# A nanobody against an anthranilate dioxygenase ferredoxin

An arginine on a helix lends its positive charge to an otherwise largely hydrophobic patch of the target, the ferredoxin subunit of anthranilate 1,2-dioxygenase from Blastopirellula. The binder is a nanobody, numbered sequentially along its chain. All structures and binding effects here are computed predictions, not measurements.

Target: MFVPLARREDLLPHEVLFRVCGEEWIGLYQLGGQVFAIDARCPHAGALLTRGEVCDGVLSCPIHHWRFRLSDGKYLDEDAPRHDLRMFPIRVVDGQIEVDLPEA

Starting binder: QVQLQESGGGLVQPGGSLRLSCAASGDISKIVILGWYRQSPGKQRELVATIFLGEKGNHVYSVKGRFTISRENAKNAWYLQMNSLKPEDTGVYYCHALTRNDVDSWGQGTQVTVSS

Folding the sequences together gives this model.
């Protein structure tokens, strides 16, 4: 179900927005004008990924420095798809970033 | 706004234990993540333990097995139990809260010194 989580204008370059909706912990990022939504909880440990660094579209977990490509969530430190970051589909409708979240 | 105050720091010998307390006031119902960080001399502030406050249950994480974070049922306080302390654990310990509006709050810090 698509849920409005932020206004598009509030997501500035090099910034992240953090949102909690139901049981989902969401990070919103912008790369090259495109919006991406991630599960803000690192799949390795209970770190908050929105406190990690982003360089050239690569997010580094602030705790153990696991690296993820933001465009598709791919875990980059080894060939291990089970460690890929969970991503959410998004759309921008009437200046709102809407994110497709599971129903509880 | 959320205000945080730590207590329970002090001097302890290696192998000893301390229990740190964090008291929260203000807009505490907005807190979604709470935890403890520390800053050792010459190092950056680092996460020690955290709780993600979910609607169906909490997610608890601690960097070291010697350290345990817990929360008071009244939701106004949380604690860091530190066991088997080592000189490397010396530093200033900060309680932390993050609200659903993405606002961090920090205490002033409490000194923990582990020395023989």
């Amino acid at each position: 179900m698509f849920v409005p989580l932020a206004r598009r204008e509030d997501l500035l370059p090099h910034e992240v927005l953090f949102r909690v909706c139901g049981e989902e912990w969401i990070g919103l990022y912008q790369l090259g004008g495109q919006v991406f939504a991630i599960d803000a909880r690192c799949p390795h440990a209970g770190a908050l990924l929105t406190r990690g660094e982003v360089c050239d579209g690569v997010l580094s977990c602030p705790i153990h420095h696991w690296r993820f490509r933001l465009s598709d969530g791919k875990y980059l430190d080894e060939d291990a798809p089970r460690h890929d970051l969970r991503m959410f589909p998004i759309r921008v409708v009437d200046g709102q970033i809407e994110v497709d979240l599971p129903e509880a | 706004q959320v205000q945080l105050q730590e207590s329970g720091g002090g001097l302890v010998q290696p192998g000893g234990s301390l229990r740190l307390s964090c008291a929260a006031s203000g807009d505490i119902s907005k807190i979604v993540i709470l935890g403890w960080y520390r800053q050792s001399p010459g190092k950056q502030r680092e996460l020690v333990a955290t709780i993600f406050l979910g609607e169906k249950g909490n997610h608890v994480y601690s960097v070291k097995g010697r350290f345990t974070i817990s929360r008071e049922n009244a939701k106004n306080a949380w604690y860091l139990q530190m066991n088997s302390l080592k000189p490397e654990d010396t530093g200033v310990y900060y309680c932390h809260a993050l609200t659903r509006n993405d606002v961090d709050s920090w205490g002033q810090g409490t000194q923990v010194t582990v020395s023989s």

The arginine, target Arg51, forms salt bridges with Asp102 and Asp104 of the binder's CDR3 loop. CDR1 lies against target Val20, Trp25 and Leu48, while CDR2 reaches from Trp25 to the loop holding target Gly22 and Glu23. The starting design is the first running best.

## CDR2 and CDR3 contacts

The first candidate changes leucine 53 to isoleucine in CDR2. By the model's reckoning, it is a stronger binder than the running best. Either side chain only grazes target Trp25, so the branched isoleucine may act by settling the loop. Binder Val32 trades target Trp25 for Phe18, binder Leu47 reaches target Ala47, and binder Lys56 hydrogen-bonds to the backbone of target Ala104. Binder Glu55 also loses its close approach to the like-charged target Glu23. Ile53 is carried forward.

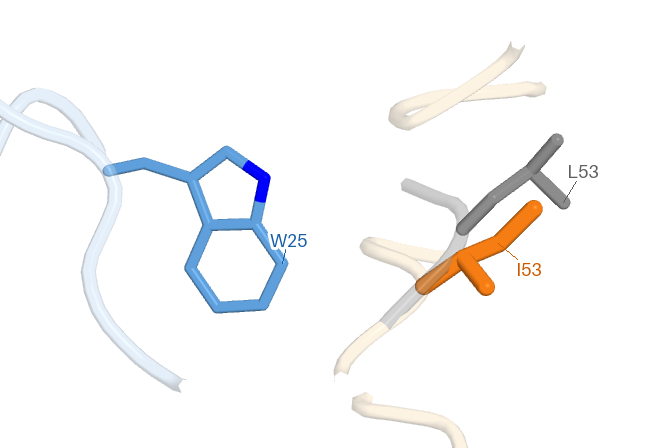
Leucine 53 to isoleucine beside target Trp25, with the old side chain gray, the new one orange and target residues blue. Each close-up shows one of several predicted models, with close polar atoms joined by dashes; the discussion ignores those that don't recur across predictions.

Binding after changing aspartate 102 to asparagine in CDR3 is predicted to be sharply reduced. The aspartate rests on target Phe18 and pairs with Arg51, whereas the variant has no reliable placement. Asparagine has nearly the same shape, which points to the missing charge.

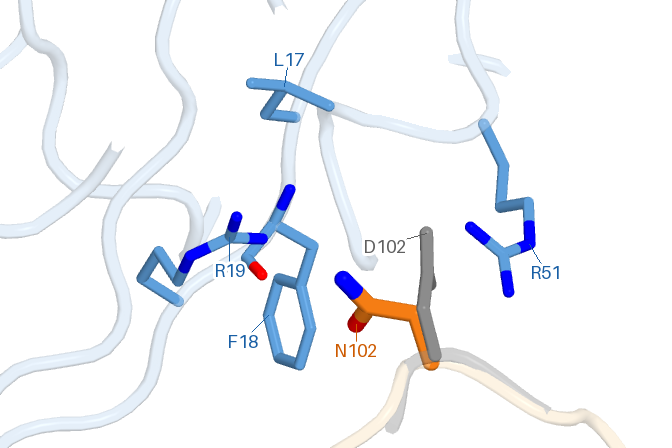
Aspartate 102 to asparagine, overlaid on the earlier pose, near target Phe18 and Arg51.

The sequence changing glycine 54 to asparagine is predicted to bind far more loosely. This CDR2 glycine skims target Gly22, Glu23 and Trp25, and the model cannot dock its replacement with confidence. A side chain may crowd the spot or hinder a backbone bend that glycine allows.

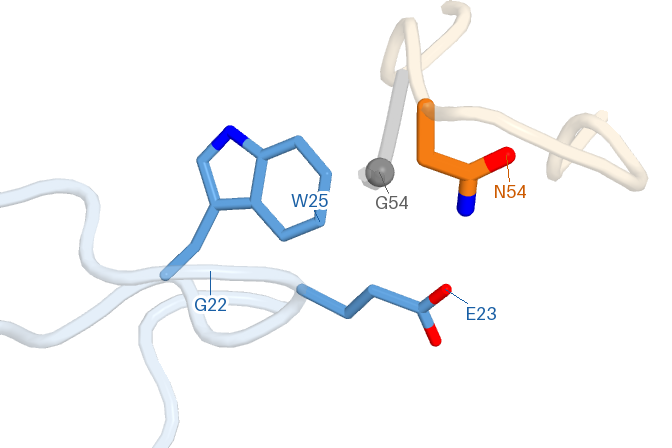
Glycine 54 to asparagine near target Gly22, Glu23 and Trp25.

Given a change of leucine 98 to alanine in CDR3, the model expects greatly diminished binding. The leucine leans on target Phe18, and with alanine no convincing complex emerges. A methyl group probably leaves too much of this hydrophobic space empty.

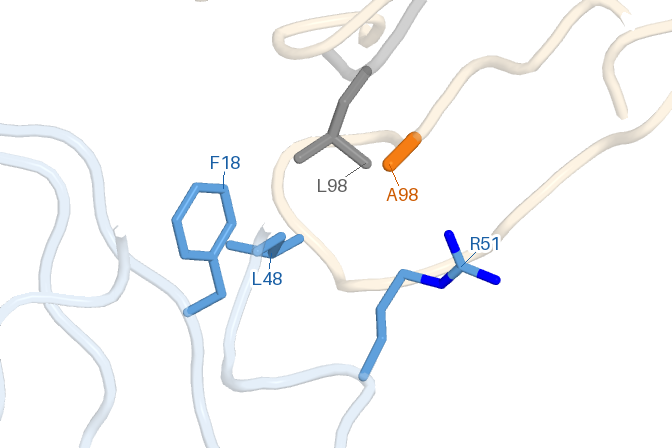
Leucine 98 to alanine among target Phe18, Leu48 and Arg51.

Changing phenylalanine 52 to histidine greatly reduces predicted binding. The CDR2 phenyl ring sits against target Trp25, Arg41 and Gly46, but the variant's position is uncertain. Histidine's smaller, more polar ring seems a poor cover for this surface.

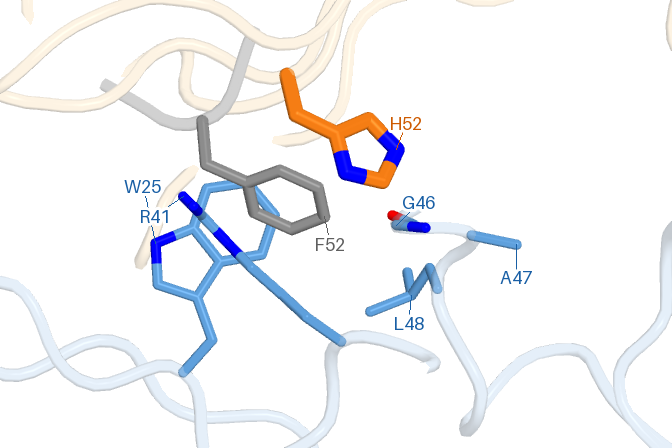
Phenylalanine 52 to histidine near target Trp25, Arg41 and Gly46.

Changing glycine 54 to serine brings a large predicted impairment. The light contact with target Gly22, Glu23 and Trp25 gives way to an unreliable model of the complex. Even a small polar side chain appears to be too much here.

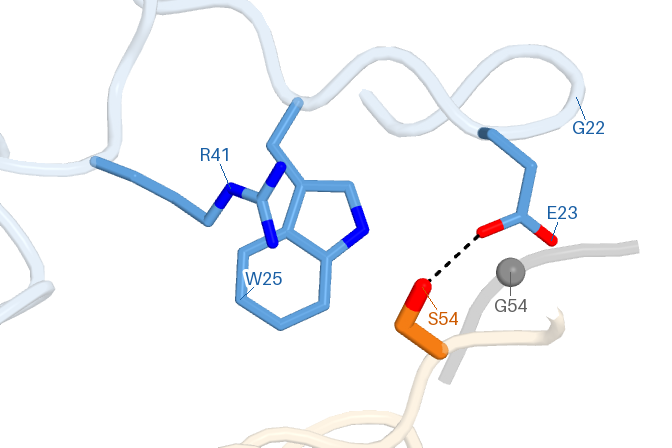
Glycine 54 to serine near target Gly22, Glu23 and Trp25.

## The surface around target Phe18 and Arg51

By the model's reckoning, changing valine 32 to threonine in CDR1 makes a much weaker binder than the running best. The valine nestles against target Phe18 and Val20, while the variant finds no dependable fit. Threonine keeps the shape but swaps a methyl for a hydroxyl, which is probably costly to bury between nonpolar groups.

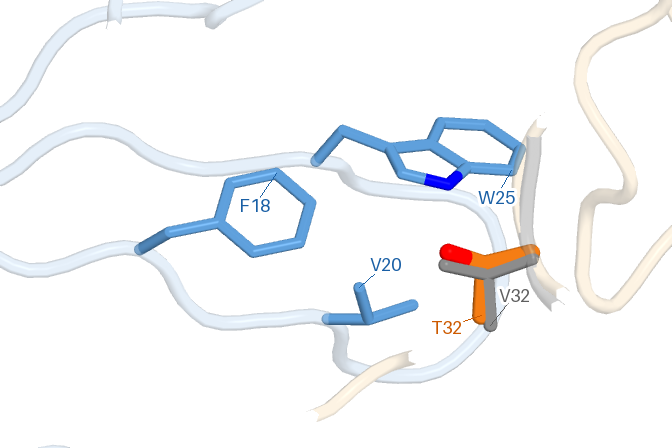
Valine 32 to threonine, overlaid on the earlier pose, near target Phe18, Val20 and Trp25.

Predicted binding after changing aspartate 104 to isoleucine is severely reduced. Isoleucine cannot reproduce the salt bridge to target Arg51, and the model no longer places the binder reliably. Hydrophobic bulk seems no substitute for the aspartate's short, charged side chain.

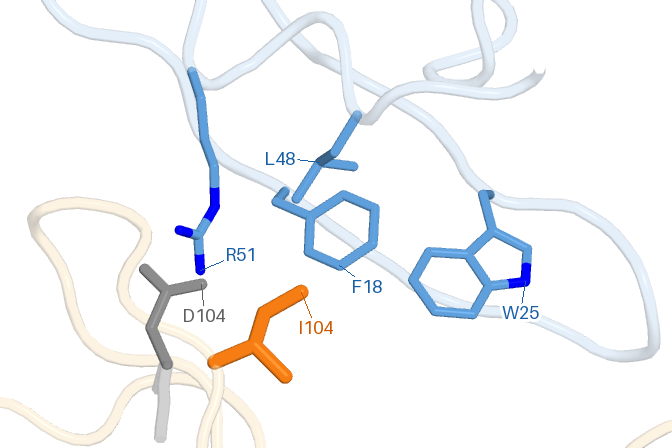
Aspartate 104 to isoleucine near target Phe18, Leu48 and Arg51.

The sequence changing leucine 98 to isoleucine binds more tightly in the model. Where leucine touches target Phe18, isoleucine lies against target Leu48 and Arg51. Branching nearer the backbone apparently directs the same bulk to a better spot, beside the leucine and the arginine's long stem. Ile98 joins Ile53 in the running best.

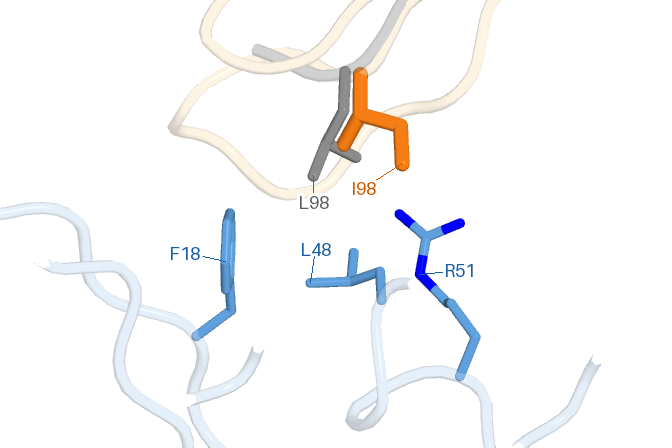
Leucine 98 to isoleucine among target Phe18, Leu48 and Arg51.

## CDR2 along target Trp25 and Glu23

Given a change of phenylalanine 52 to tryptophan, the model expects essentially unaltered binding. The larger ring keeps target Trp25, Arg41 and Gly46, adds Leu48, and hydrogen-bonds to the Gly46 backbone. However, binder Ile33 loses touch with target Trp25, so gains and losses may cancel. Phe52 stays.

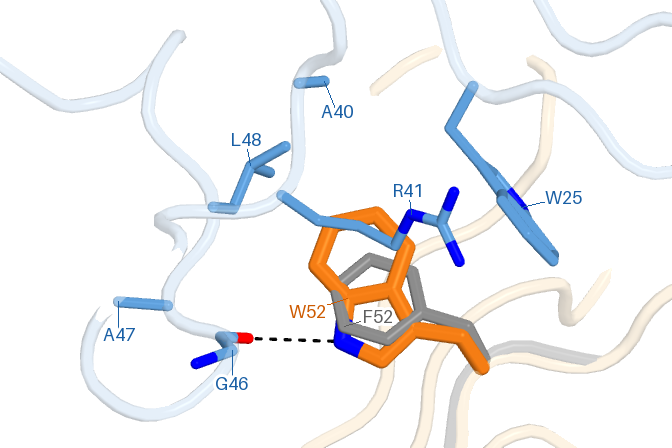
Phenylalanine 52 to tryptophan near target Trp25, Arg41, Gly46 and Leu48.

Changing glutamate 55 to isoleucine reduces predicted binding. Both residues touch target Gly22 and make a backbone hydrogen bond with Glu23, but framework Tyr61 of the binder loses its packing against target Arg41. Removing a negative charge near Glu23 might seem helpful, yet a branched hydrophobic residue may suit this loop less well.

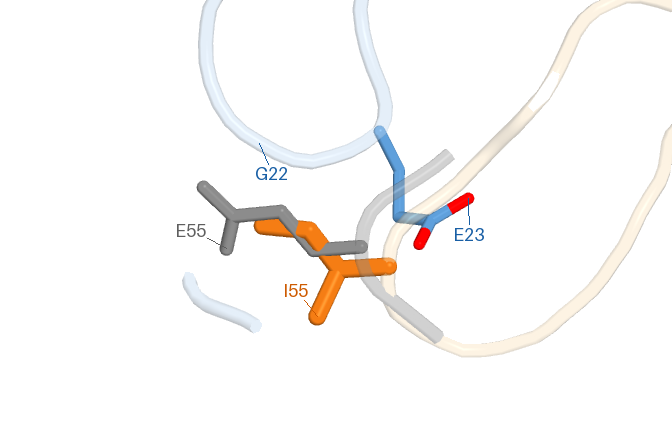
Glutamate 55 to isoleucine beside target Gly22 and Glu23.

## The acidic residues facing target Arg51

Changing aspartate 102 to leucine causes a large predicted impairment. In the running best, the aspartate touches target Phe18 and holds Arg51 through both a salt bridge and a backbone hydrogen bond. The variant yields no credible complex. Leucine could in principle suit Phe18, but like asparagine it lacks the charge that seems to matter.

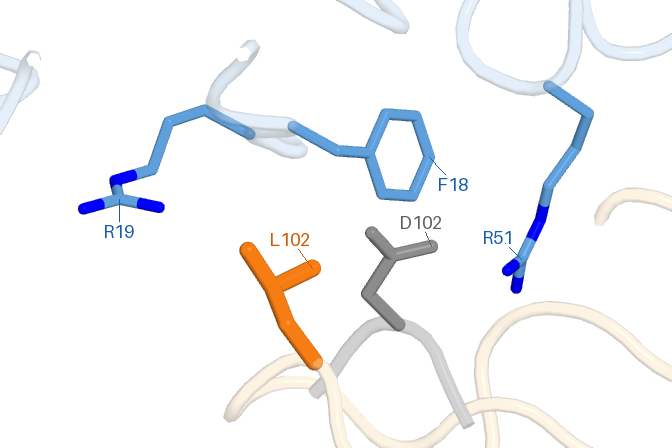
Aspartate 102 to leucine near target Phe18, Arg19 and Arg51.

By the model's reckoning, changing aspartate 104 to glutamate makes a far weaker binder than the running best. The salt bridge to target Arg51 survives, but binder Leu47, Lys56 and Tyr61 lose their packing against target Ala47, Ala104 and Arg41, respectively. The extra methylene may shift the whole binder, suggesting that reach matters as well as charge.

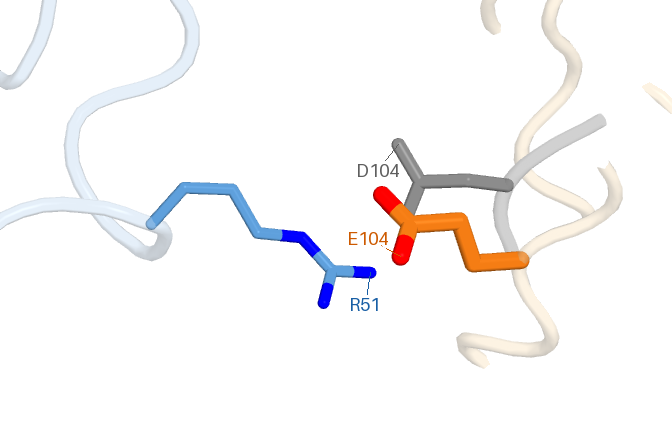
Aspartate 104 to glutamate facing target Arg51.

## Loop positions at the edge of the interface

Binding after changing glycine 54 to alanine is predicted to be reduced. Alanine still brushes target Glu23 and Trp25, but both it and binder Glu55 lose contact with Gly22, and Glu55 comes close to the like-charged Glu23. Binder His59 loses its hydrogen bond to target Glu23, and binder Leu47 leaves target Ala47. A mere methyl appears enough to displace the loop.

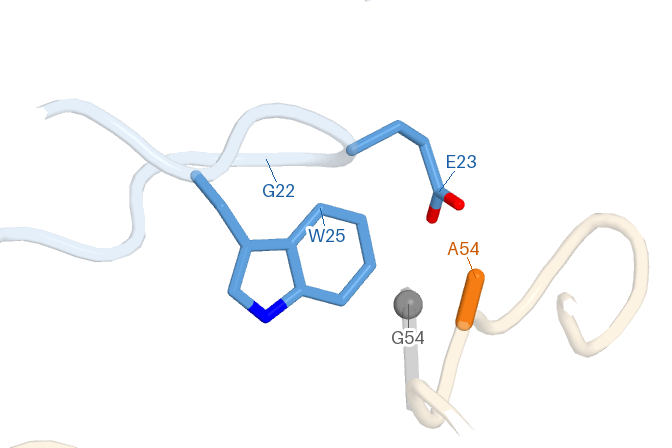
Glycine 54 to alanine near target Gly22, Glu23 and Trp25.

The sequence changing threonine 99 to leucine in CDR3 binds about as tightly in the model. Either residue makes only glancing contact with target Phe18, so leucine probably has little to bury itself against. Binder Arg100 gains a hydrogen bond to the backbone of target Val20, while binder Tyr61 loses its packing against target Arg41. Thr99 stays.

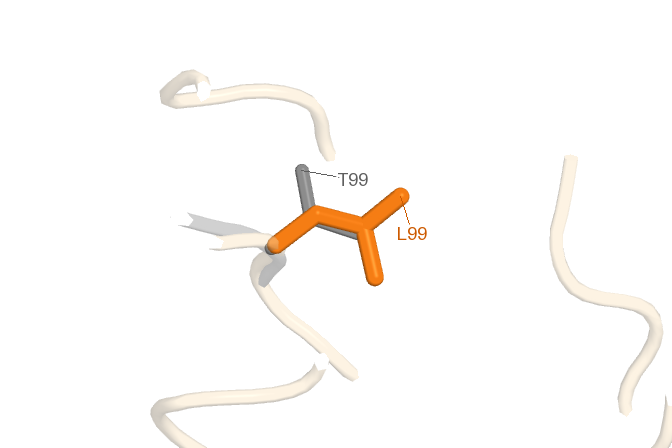
Threonine 99 to leucine, with no target residue close enough to be drawn.

Given a change of arginine 100 to phenylalanine in CDR3, the model expects diminished binding. Arginine grazes target Phe18 and Val20, and phenylalanine only Phe18. So small a difference in contacts does not explain the drop, though an exposed position may favor a charged side chain.

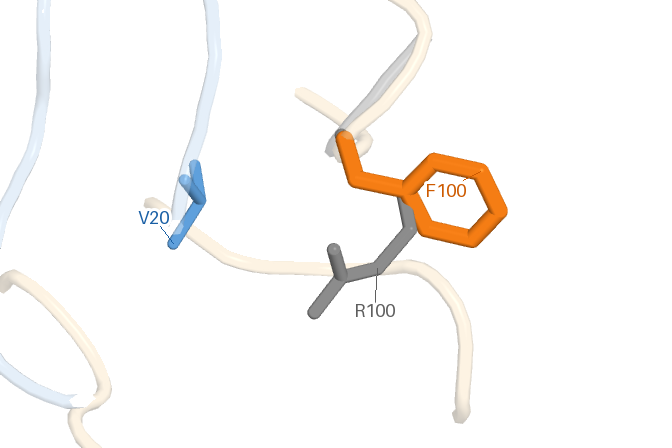
Arginine 100 to phenylalanine near target Val20.

Changing isoleucine 53 to leucine, the starting residue, reduces predicted binding. The faint contact with target Trp25 persists, but binder Leu47 and Tyr61 lose their packing against target Ala47 and Arg41. Isoleucine's advantage therefore holds with Ile98 present and again looks indirect.

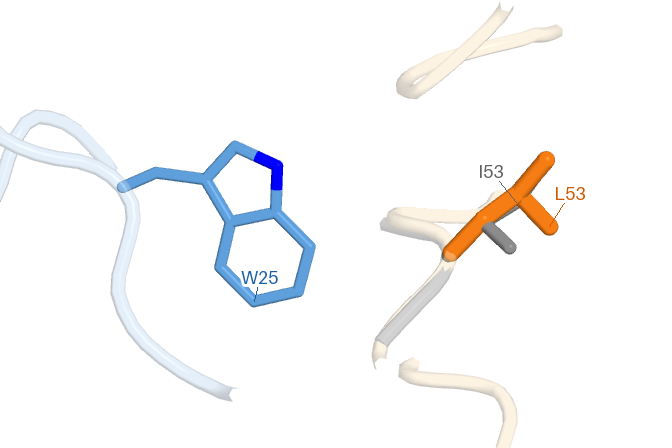
Isoleucine 53 to leucine beside target Trp25.

Changing glycine 54 to tyrosine produces a large predicted impairment. Glycine fits lightly beside target Gly22, Glu23 and Trp25, whereas the model finds no trustworthy arrangement with the bulky ring. Every replacement fares worse than glycine, consistent with tight space or an unusual backbone bend.

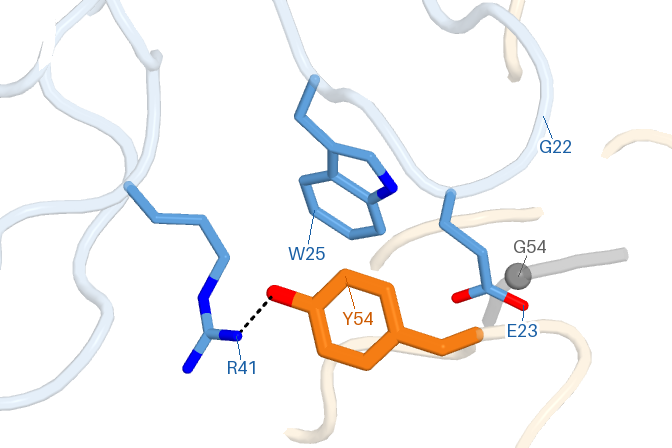
Glycine 54 to tyrosine near target Gly22, Glu23, Trp25 and Arg41.

By the model's reckoning, changing glutamate 55 to proline makes a much weaker binder than the running best. Glutamate touches target Gly22 and makes a backbone hydrogen bond with Glu23, while the variant cannot be confidently positioned. Proline restricts the backbone and has no amide hydrogen, which may explain a heavier cost than isoleucine's.

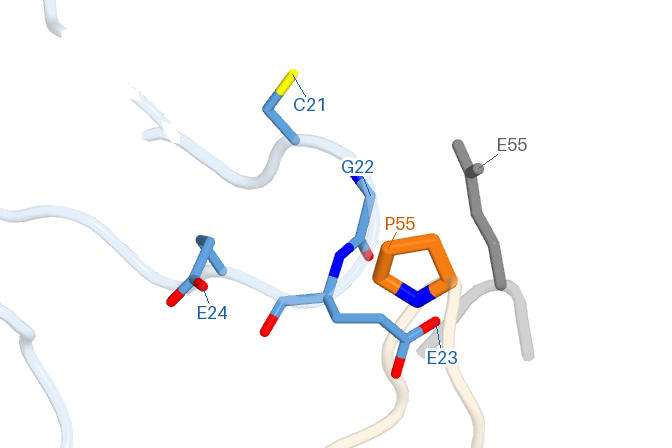
Glutamate 55 to proline, overlaid on the earlier pose, near target Gly22 and Glu23.

## What this target wants from a binder

The best design overall combines leucine 53 to isoleucine with leucine 98 to isoleucine. It is predicted to bind far better than the start, and its modelled interface is moderately confident.

Final binder: QVQLQESGGGLVQPGGSLRLSCAASGDISKIVILGWYRQSPGKQRELVATIFIGEKGNHVYSVKGRFTISRENAKNAWYLQMNSLKPEDTGVYYCHAITRNDVDSWGQGTQVTVSS

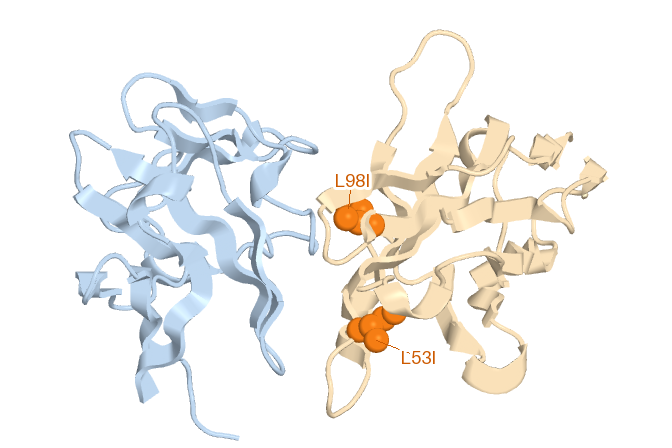
The final complex, with the target pale blue, the binder pale orange and the changed side chains, Ile53 and Ile98, as orange spheres.

At target Arg51, the predictions favor aspartates at binder positions 102 and 104. Beside them, they favor nonpolar, branched side chains: Ile98 against target Leu48 and Arg51, and Val32 against target Phe18 and Val20. Binder position 52 needs a large aromatic ring over target Trp25, Arg41 and Gly46, with phenylalanine and tryptophan serving about equally.

In the rest of CDR2, the predictions favor Ile53, Gly54 and Glu55, apparently for the loop shape they present to target Gly22 and Glu23. Binder Ile33, Leu47, Lys56, His59 and Tyr61 also contact the target, but their preferences are untested.

The predictions argue against neutralizing either aspartate, lengthening Asp104, shrinking position 98, adding polarity at 32 or 52, placing a side chain at 54, or putting proline at 55. Extra hydrophobic bulk at the edges brings no predicted gain at binder position 99 and a loss at 55 and 100.